Mutating a minibinder against a Leptospira DUF1508 protein

The target was a DUF1508 domain-containing protein from Leptospira, possibly a single domain of it.

Target sequence: MKQYKSCLGVSELSNWKFFYKETSNGIYHFLGLRNSGNEVSYHGEGYDEVLSKCIEFAKIVEKNIQNI

Starting minibinder: SNLLAFLLYKVPDMSIYLAKMDGKWPILVIVIRNGLISLKGHGIPKKLSDKEAEKYAKKLAKKIKKAGIKADMSSEEFAEAFDKIIKEIEAEQ

Predicted complex (target, then binder):
């Protein structure tokens, strides 16, 4: 996680940790890691929007784990 | 809420699909590796038709095969390898 920083304030997904990095052209790269090993990632402009989408993907993963 | 999916890459411990989602997110990459479901979103602002998505899927599949992505990569290595592939495709457009 050398280039990644921890995201603060993500409280609704206790099994997940979120990290991000920003490239020189202002693109944010987010990585979400579940304690079981599942992962999500997303990149784009706008920290809050990219984080929100990564959280949305983590919720999709949670539903699919719970249903199977 | 229509889902159109293309198989991009398959090895014993890893399968990768490109999914075209309705409306909100044009492209989502689904990865199943070591028995675990993972998702890679594309922050691509461009909305794609079904035909364009198929074309993009073929291009992406070729890049994945060439890159030598492995099921046992760390999460950081996997994400970075995928980001590099996406950057290569974006540079060709």
């Amino acid at each position: 996680m050398k280039q990644y920083k921890s995201c603060l304030g993500v409280s609704e997904l206790s099994n997940w940790k979120f990290f991000y990095k920003e490239t020189s052209n202002g693109i944010y790269h987010f990585l979400g890691l579940r304690n079981s090993g599942n992962e999500v990632s997303y990149h784009g402009e706008g920290y809050d929007e990219v984080l929100s989408k990564c959280i949305e993907f983590a919720k999709i993963v949670e539903k699919n784990i719970q249903n199977i | 809420s229509n889902l159109l999916a293309f198989l991009l890459y398959k090895v014993p411990d890893m399968s990768i699909y490109l999914a075209k989602m309705d409306g909100k997110w044009p492209i989502l990459v689904i990865v199943i590796r070591n028995g675990l479901i993972s998702l890679k979103g594309h922050g691509i602002p461009k909305k794609l038709s079904d035909k364009e998505a198929e074309k993009y899927a073929k291009k992406l599949a070729k890049k994945i095969k060439k890159a030598g992505i492995k099921a046992d990569m760390s999460s950081e290595e996997f994400a970075e390898a995928f980001d590099k592939i996406i950057k290569e495709i974006e540079a060709e457009q």

Nothing here was measured: the structures were predicted, and every verdict on binding was inferred from them.

The first trial was L39F, and the modelled interface deteriorated. Leucine 39 sat on the binder's fourth strand, making backbone hydrogen bonds to the target's E39 and S41 while its side chain lay against F57, I60 and V61 on a target helix. With phenylalanine, the complex could not be placed with confidence, so there were no new contacts to trust. The ring may have been an awkward fit for that hydrophobic patch. We kept the starting design as the incumbent, our best so far.

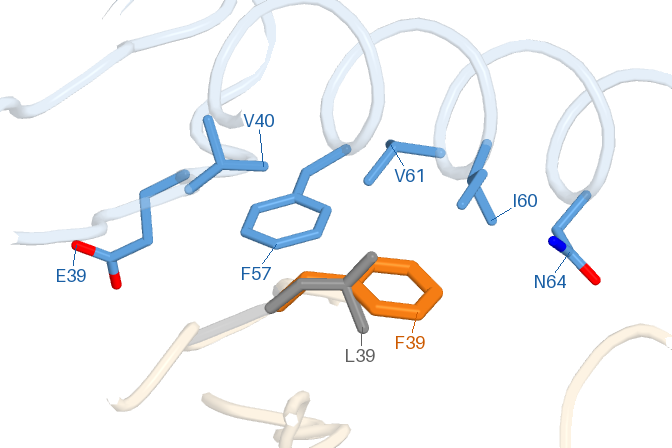
L39F beside target E39, F57, I60 and V61, with the old side chain in gray, the new one in orange and the target's residues in blue. Throughout, dashed lines are the polar contacts of just the one model drawn; the text counts only contacts that most of the models share.

Next door came K40H, which improved the modelled interface greatly. The lysine had only grazed the target's E39 and S41, whereas the histidine hydrogen-bonded to S41. Further along, the binder's G41 and G43 gained backbone hydrogen bonds to the target's H43, and the binder's H42 settled against that same residue. The binder's D83 lost its bond to target H29. A compact polar ring seems to have helped the two strands pair over a longer stretch. This design became the incumbent.

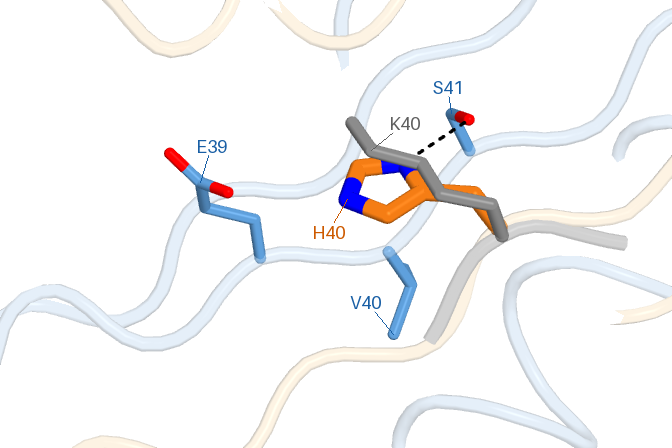
K40H with target E39, V40 and S41.

With I37R, toward the other end of that strand, the modelled interface deteriorated sharply. Isoleucine and arginine both made a backbone hydrogen bond to the target's N38, so the contacts did not explain the drop. Possibly the strand was better served by a branched, hydrophobic residue than by a long, charged one. The isoleucine stayed.

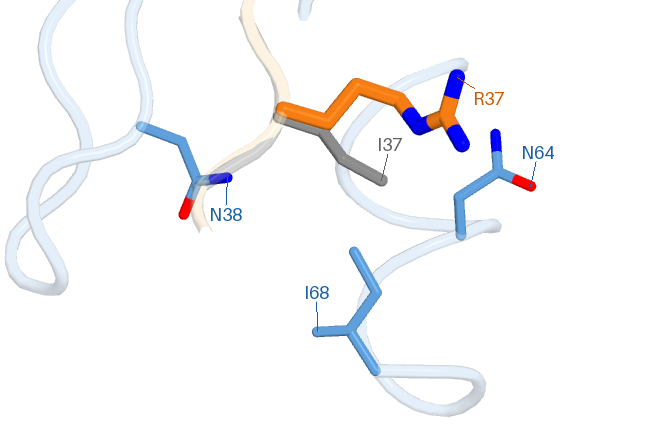
I37R with target N38, N64 and I68.

E76Y took us to the binder's second helix, and the modelled interface deteriorated. The glutamate had hydrogen-bonded to the backbone of the target's M1 and rested against M1 and Y4. Tyrosine kept that packing and extended it to target L31 and L33, but gave up the hydrogen bond. The extra hydrophobic contact apparently did not pay for the lost polar one, and we left the mutation behind.

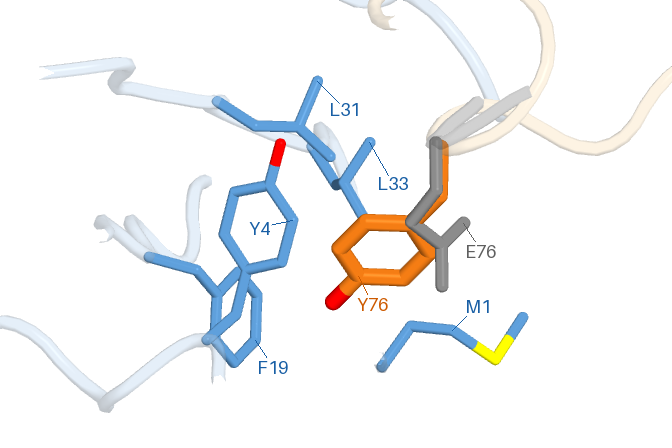
E76Y with target M1, Y4, L31 and L33.

One helical turn along, E80S left the modelled interface essentially unchanged. The glutamate had formed a salt bridge with the target's K21 and a hydrogen bond with Y4; the short serine merely brushed target H29. Those interactions looked attractive, yet they seemed dispensable, perhaps because water competes well for charged groups at a protein's surface. With nothing gained, the incumbent stood.

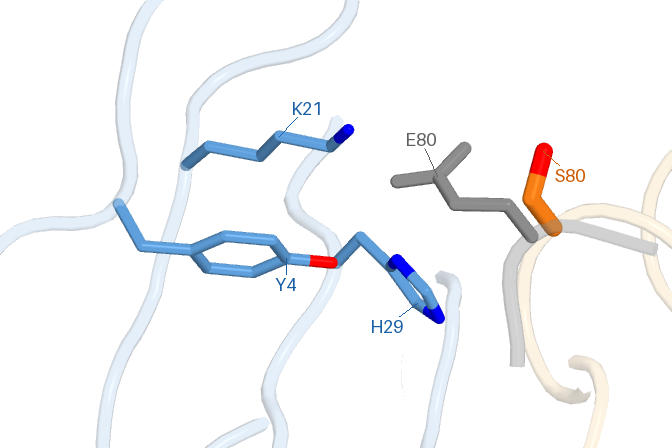
E80S with target Y4, K21 and H29.

L39F then returned, this time alongside H40, and again the modelled interface deteriorated. Now there was a pose to inspect. Phenylalanine preserved the backbone bonds to target E39 and S41, and it touched V61 as well as the F57 and I60 that leucine reached in the incumbent. The contacts alone gave no reason for the loss, but both trials suggested that leucine's size and shape suited the site better. We kept leucine.

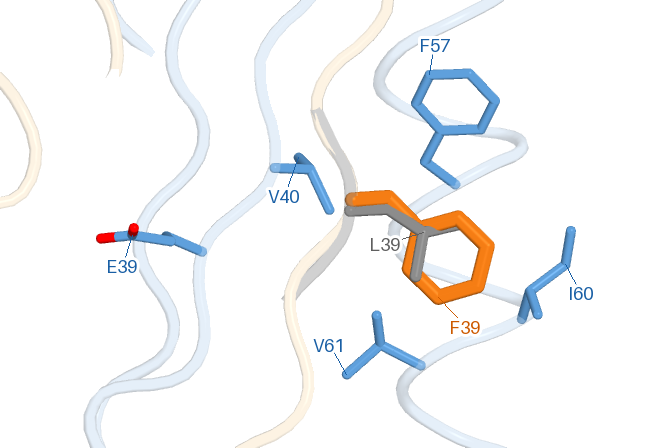
L39F with target E39, F57, I60 and V61.

The modelled interface also deteriorated with E76M. Methionine lay against the target's Y4 and L31, but lost the glutamate's packing on M1 and its hydrogen bond to the M1 backbone. A flexible hydrophobic chain had thus fared like the aromatic ring, which suggested that the carboxylate mattered at this position. The glutamate remained.

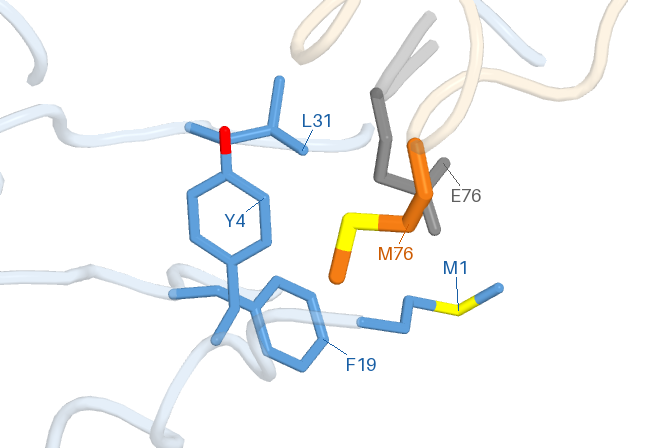
E76M with target M1, Y4 and L31.

On the same helix we tried A79R, and the modelled interface deteriorated. Alanine had made only glancing contact with the target's H29, L31 and S41. Arginine leaned on L31 and formed a salt bridge with target E39. Meanwhile, the binder's R33 lost its own bridge to E39, its S75 lost contact with E39, and its E80 lost the bond to target Y4. The long side chain appeared to gain its partner at the expense of other binder residues, and it was not carried forward.

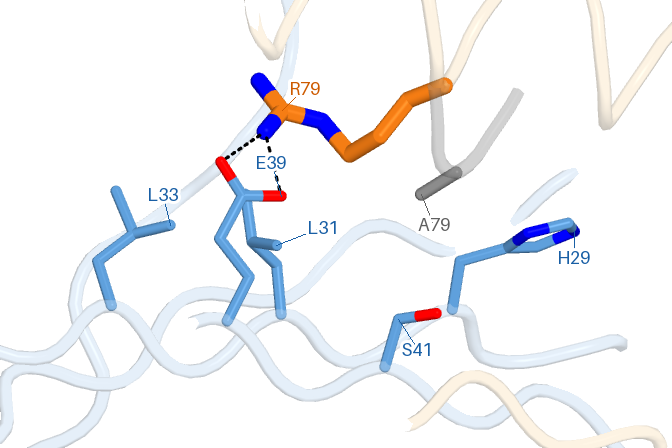
A79R with target H29, L31, E39 and S41.

Back on the fourth strand, S38R improved the modelled interface. Serine had touched the target's E39 and hydrogen-bonded to its backbone; arginine lay along E39 and formed a salt bridge with it. Here too the binder's R33 gave up its bridge, and the binder's L36 and I37 lost their contacts with target N38. This time, however, a binder loop engaged the target's helix: M21 packed against K53, D22 formed a salt bridge with K53, and K24 met E49. Since a bridge to E39 had not been enough at position 79, the benefit may have come from where this one sat and from the accompanying loop contacts. The design carrying K40H+S38R became the incumbent.

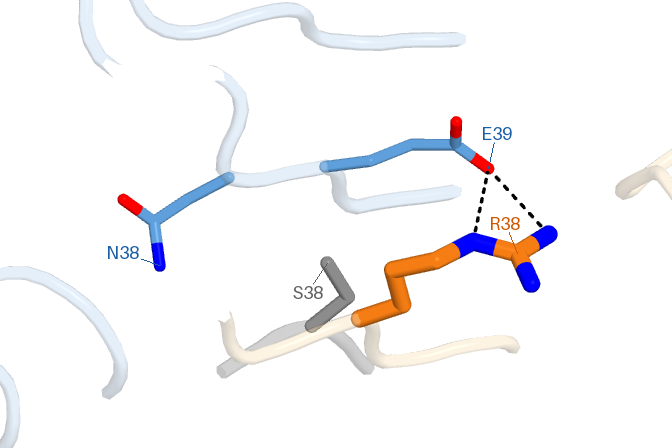
S38R with target N38 and E39.

G41S followed, and the modelled interface deteriorated severely. The binder's glycine had made backbone hydrogen bonds to the target's S41 and H43, within the paired strands. With serine, no reliable pose emerged. Glycine has no side chain, so one plausible reading was that even a small addition could not be accommodated there. The incumbent was retained.

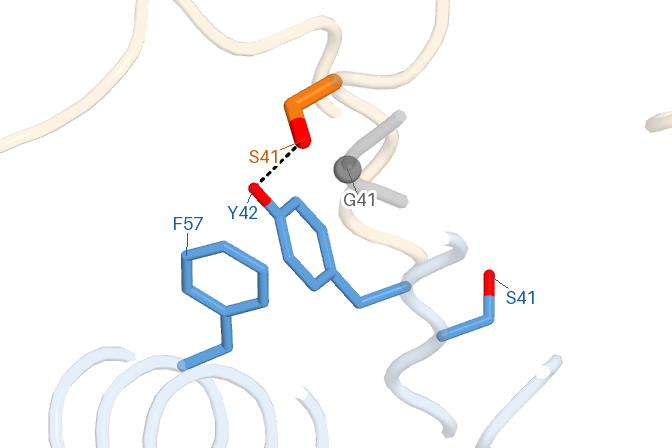
G41S with target S41, Y42 and F57.

E76P brought a large deterioration in the modelled interface. In the current incumbent, the glutamate hydrogen-bonded to the target's Y4 and packed against it. The proline variant gave no dependable pose. Like tyrosine and methionine, proline lacks a carboxylate, and its ring also constrains the backbone, which may have disturbed the start of the helix. We stayed with glutamate.

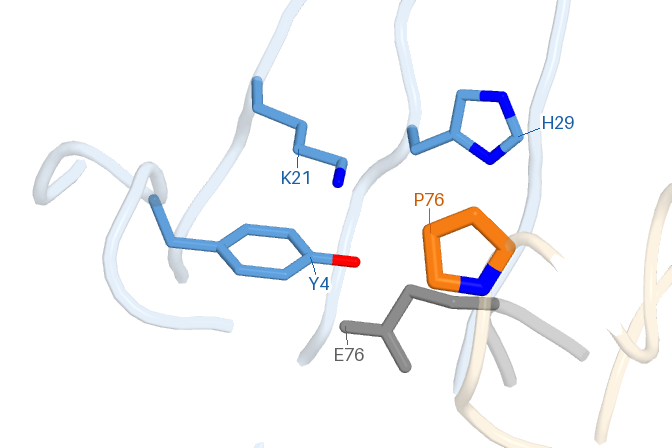
E76P with target Y4, K21 and H29.

With G41Y, the modelled interface deteriorated badly. Tyrosine kept the backbone bond to target S41 and packed against target Y42, but the bond to H43 disappeared. The binder's M21, K24 and P26 also came away from the target's K53, E49 and Y42, respectively, although the binder's I37 regained its backbone bond to N38. The ring seemed to act as a wedge, displacing both the strand's end and the loop. It was discarded.

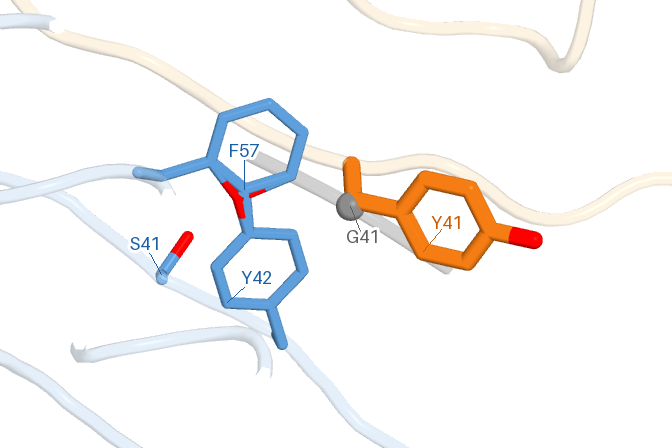
G41Y with target S41, Y42 and F57.

We tried G41N as well, and the modelled interface deteriorated steeply. In place of glycine's backbone pairing with target S41 and H43, we had a complex whose arrangement was uncertain. Asparagine is polar and much smaller than tyrosine, so the difficulty probably went beyond aromatic bulk. Glycine stayed.

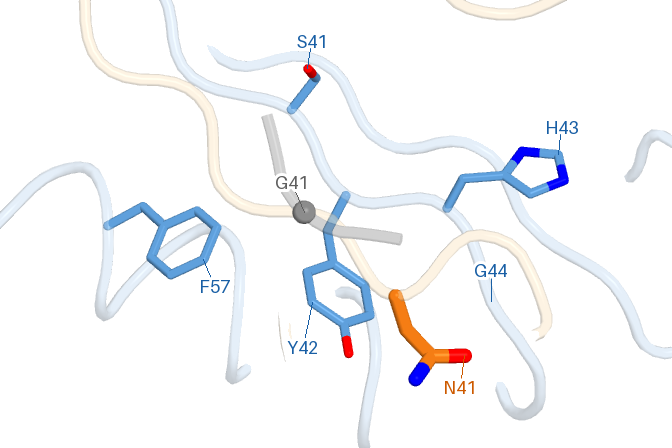
G41N, laid onto the incumbent's pose, with target S41, Y42, H43 and F57.

G41F made the modelled interface deteriorate greatly too. Phenylalanine packed against the target's Y42 and F57 and held the backbone bond to S41, but lost the one to H43. The binder's L39 picked up target V40, while its K24, P26 and L28 lost target E49, Y42 and F57, respectively. Small or large, polar or hydrophobic, each replacement had done much worse, suggesting that close strand pairing left no room for a side chain. The incumbent held.

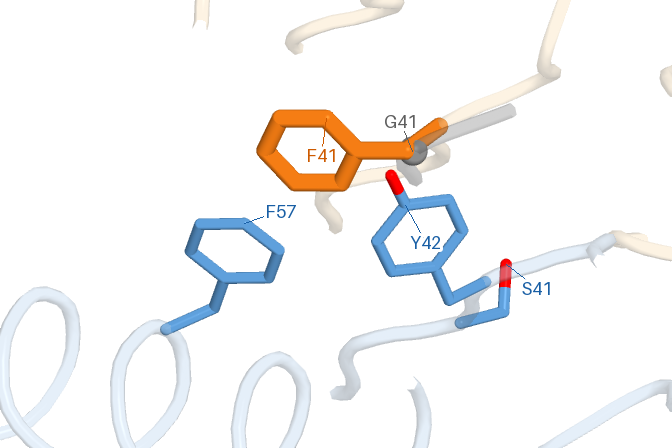
G41F with target S41, Y42 and F57.

S75L, on the second helix, made no appreciable difference to the modelled interface. Serine's hydrogen bond to target H29 gave way to leucine packing against target E39, V40 and S41. The binder's I37 recovered its backbone bond to N38 and its E76 gained a salt bridge to target K21, while its R38 no longer packed on E39. The gains and losses apparently balanced, and we kept serine.

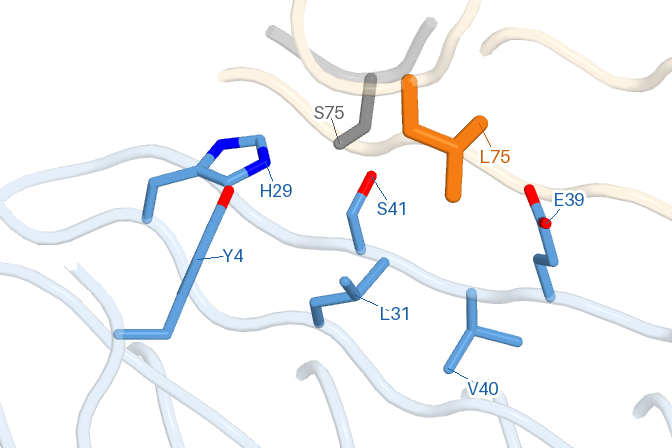
S75L with target H29, E39, V40 and S41.

After D22E, in the binder's loop, the modelled interface was about the same. Aspartate and glutamate each formed a salt bridge with the target's K53, and each sat close to the like-charged E56. Lengthening the side chain preserved both the attraction and the likely repulsion, so the incumbent remained.

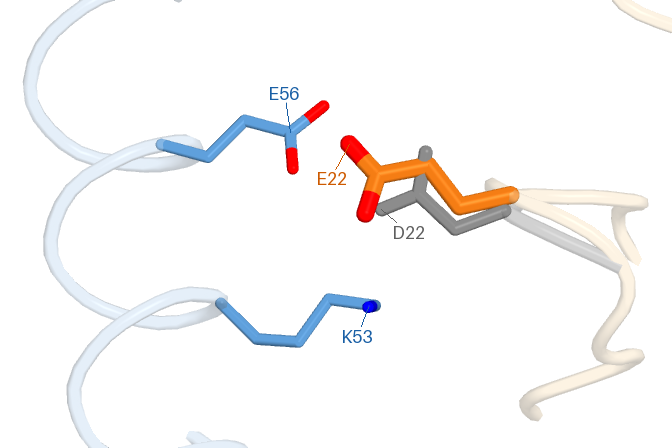
D22E with target K53 and E56.

The best design overall was therefore K40H+S38R, whose modelled interface was confidently predicted and greatly improved over the start.

Final sequence: SNLLAFLLYKVPDMSIYLAKMDGKWPILVIVIRNGLIRLHGHGIPKKLSDKEAEKYAKKLAKKIKKAGIKADMSSEEFAEAFDKIIKEIEAEQ

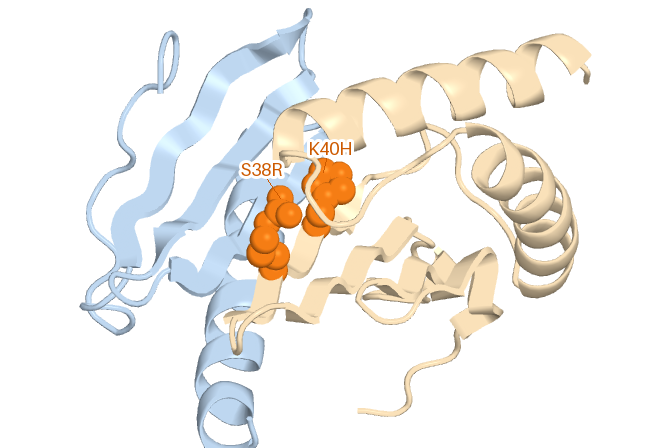
The final complex, with the target in pale blue, the binder in pale orange and the side chains that differ from the start as orange spheres.

So what did this target want? The predictions favored a binder strand paired with the target's E39, S41 and H43. Along it, they favored isoleucine at 37, which finally lay against target V61, N64 and I68; arginine at 38 for target E39; leucine at 39 for F57 and V61; histidine at 40 for S41; and, emphatically, glycine at 41. Beside that strand, the binder's loop and L28 covered the target's Y42, E49, K53 and F57, with either acidic residue serving at 22. On the binder's helix, the predictions favored glutamate at 76 and a small alanine at 79, while 75 and 80 tolerated the changes tried. They argued against arginine at 37 or 79, phenylalanine at 39, losing the carboxylate at 76, and adding a side chain at 41.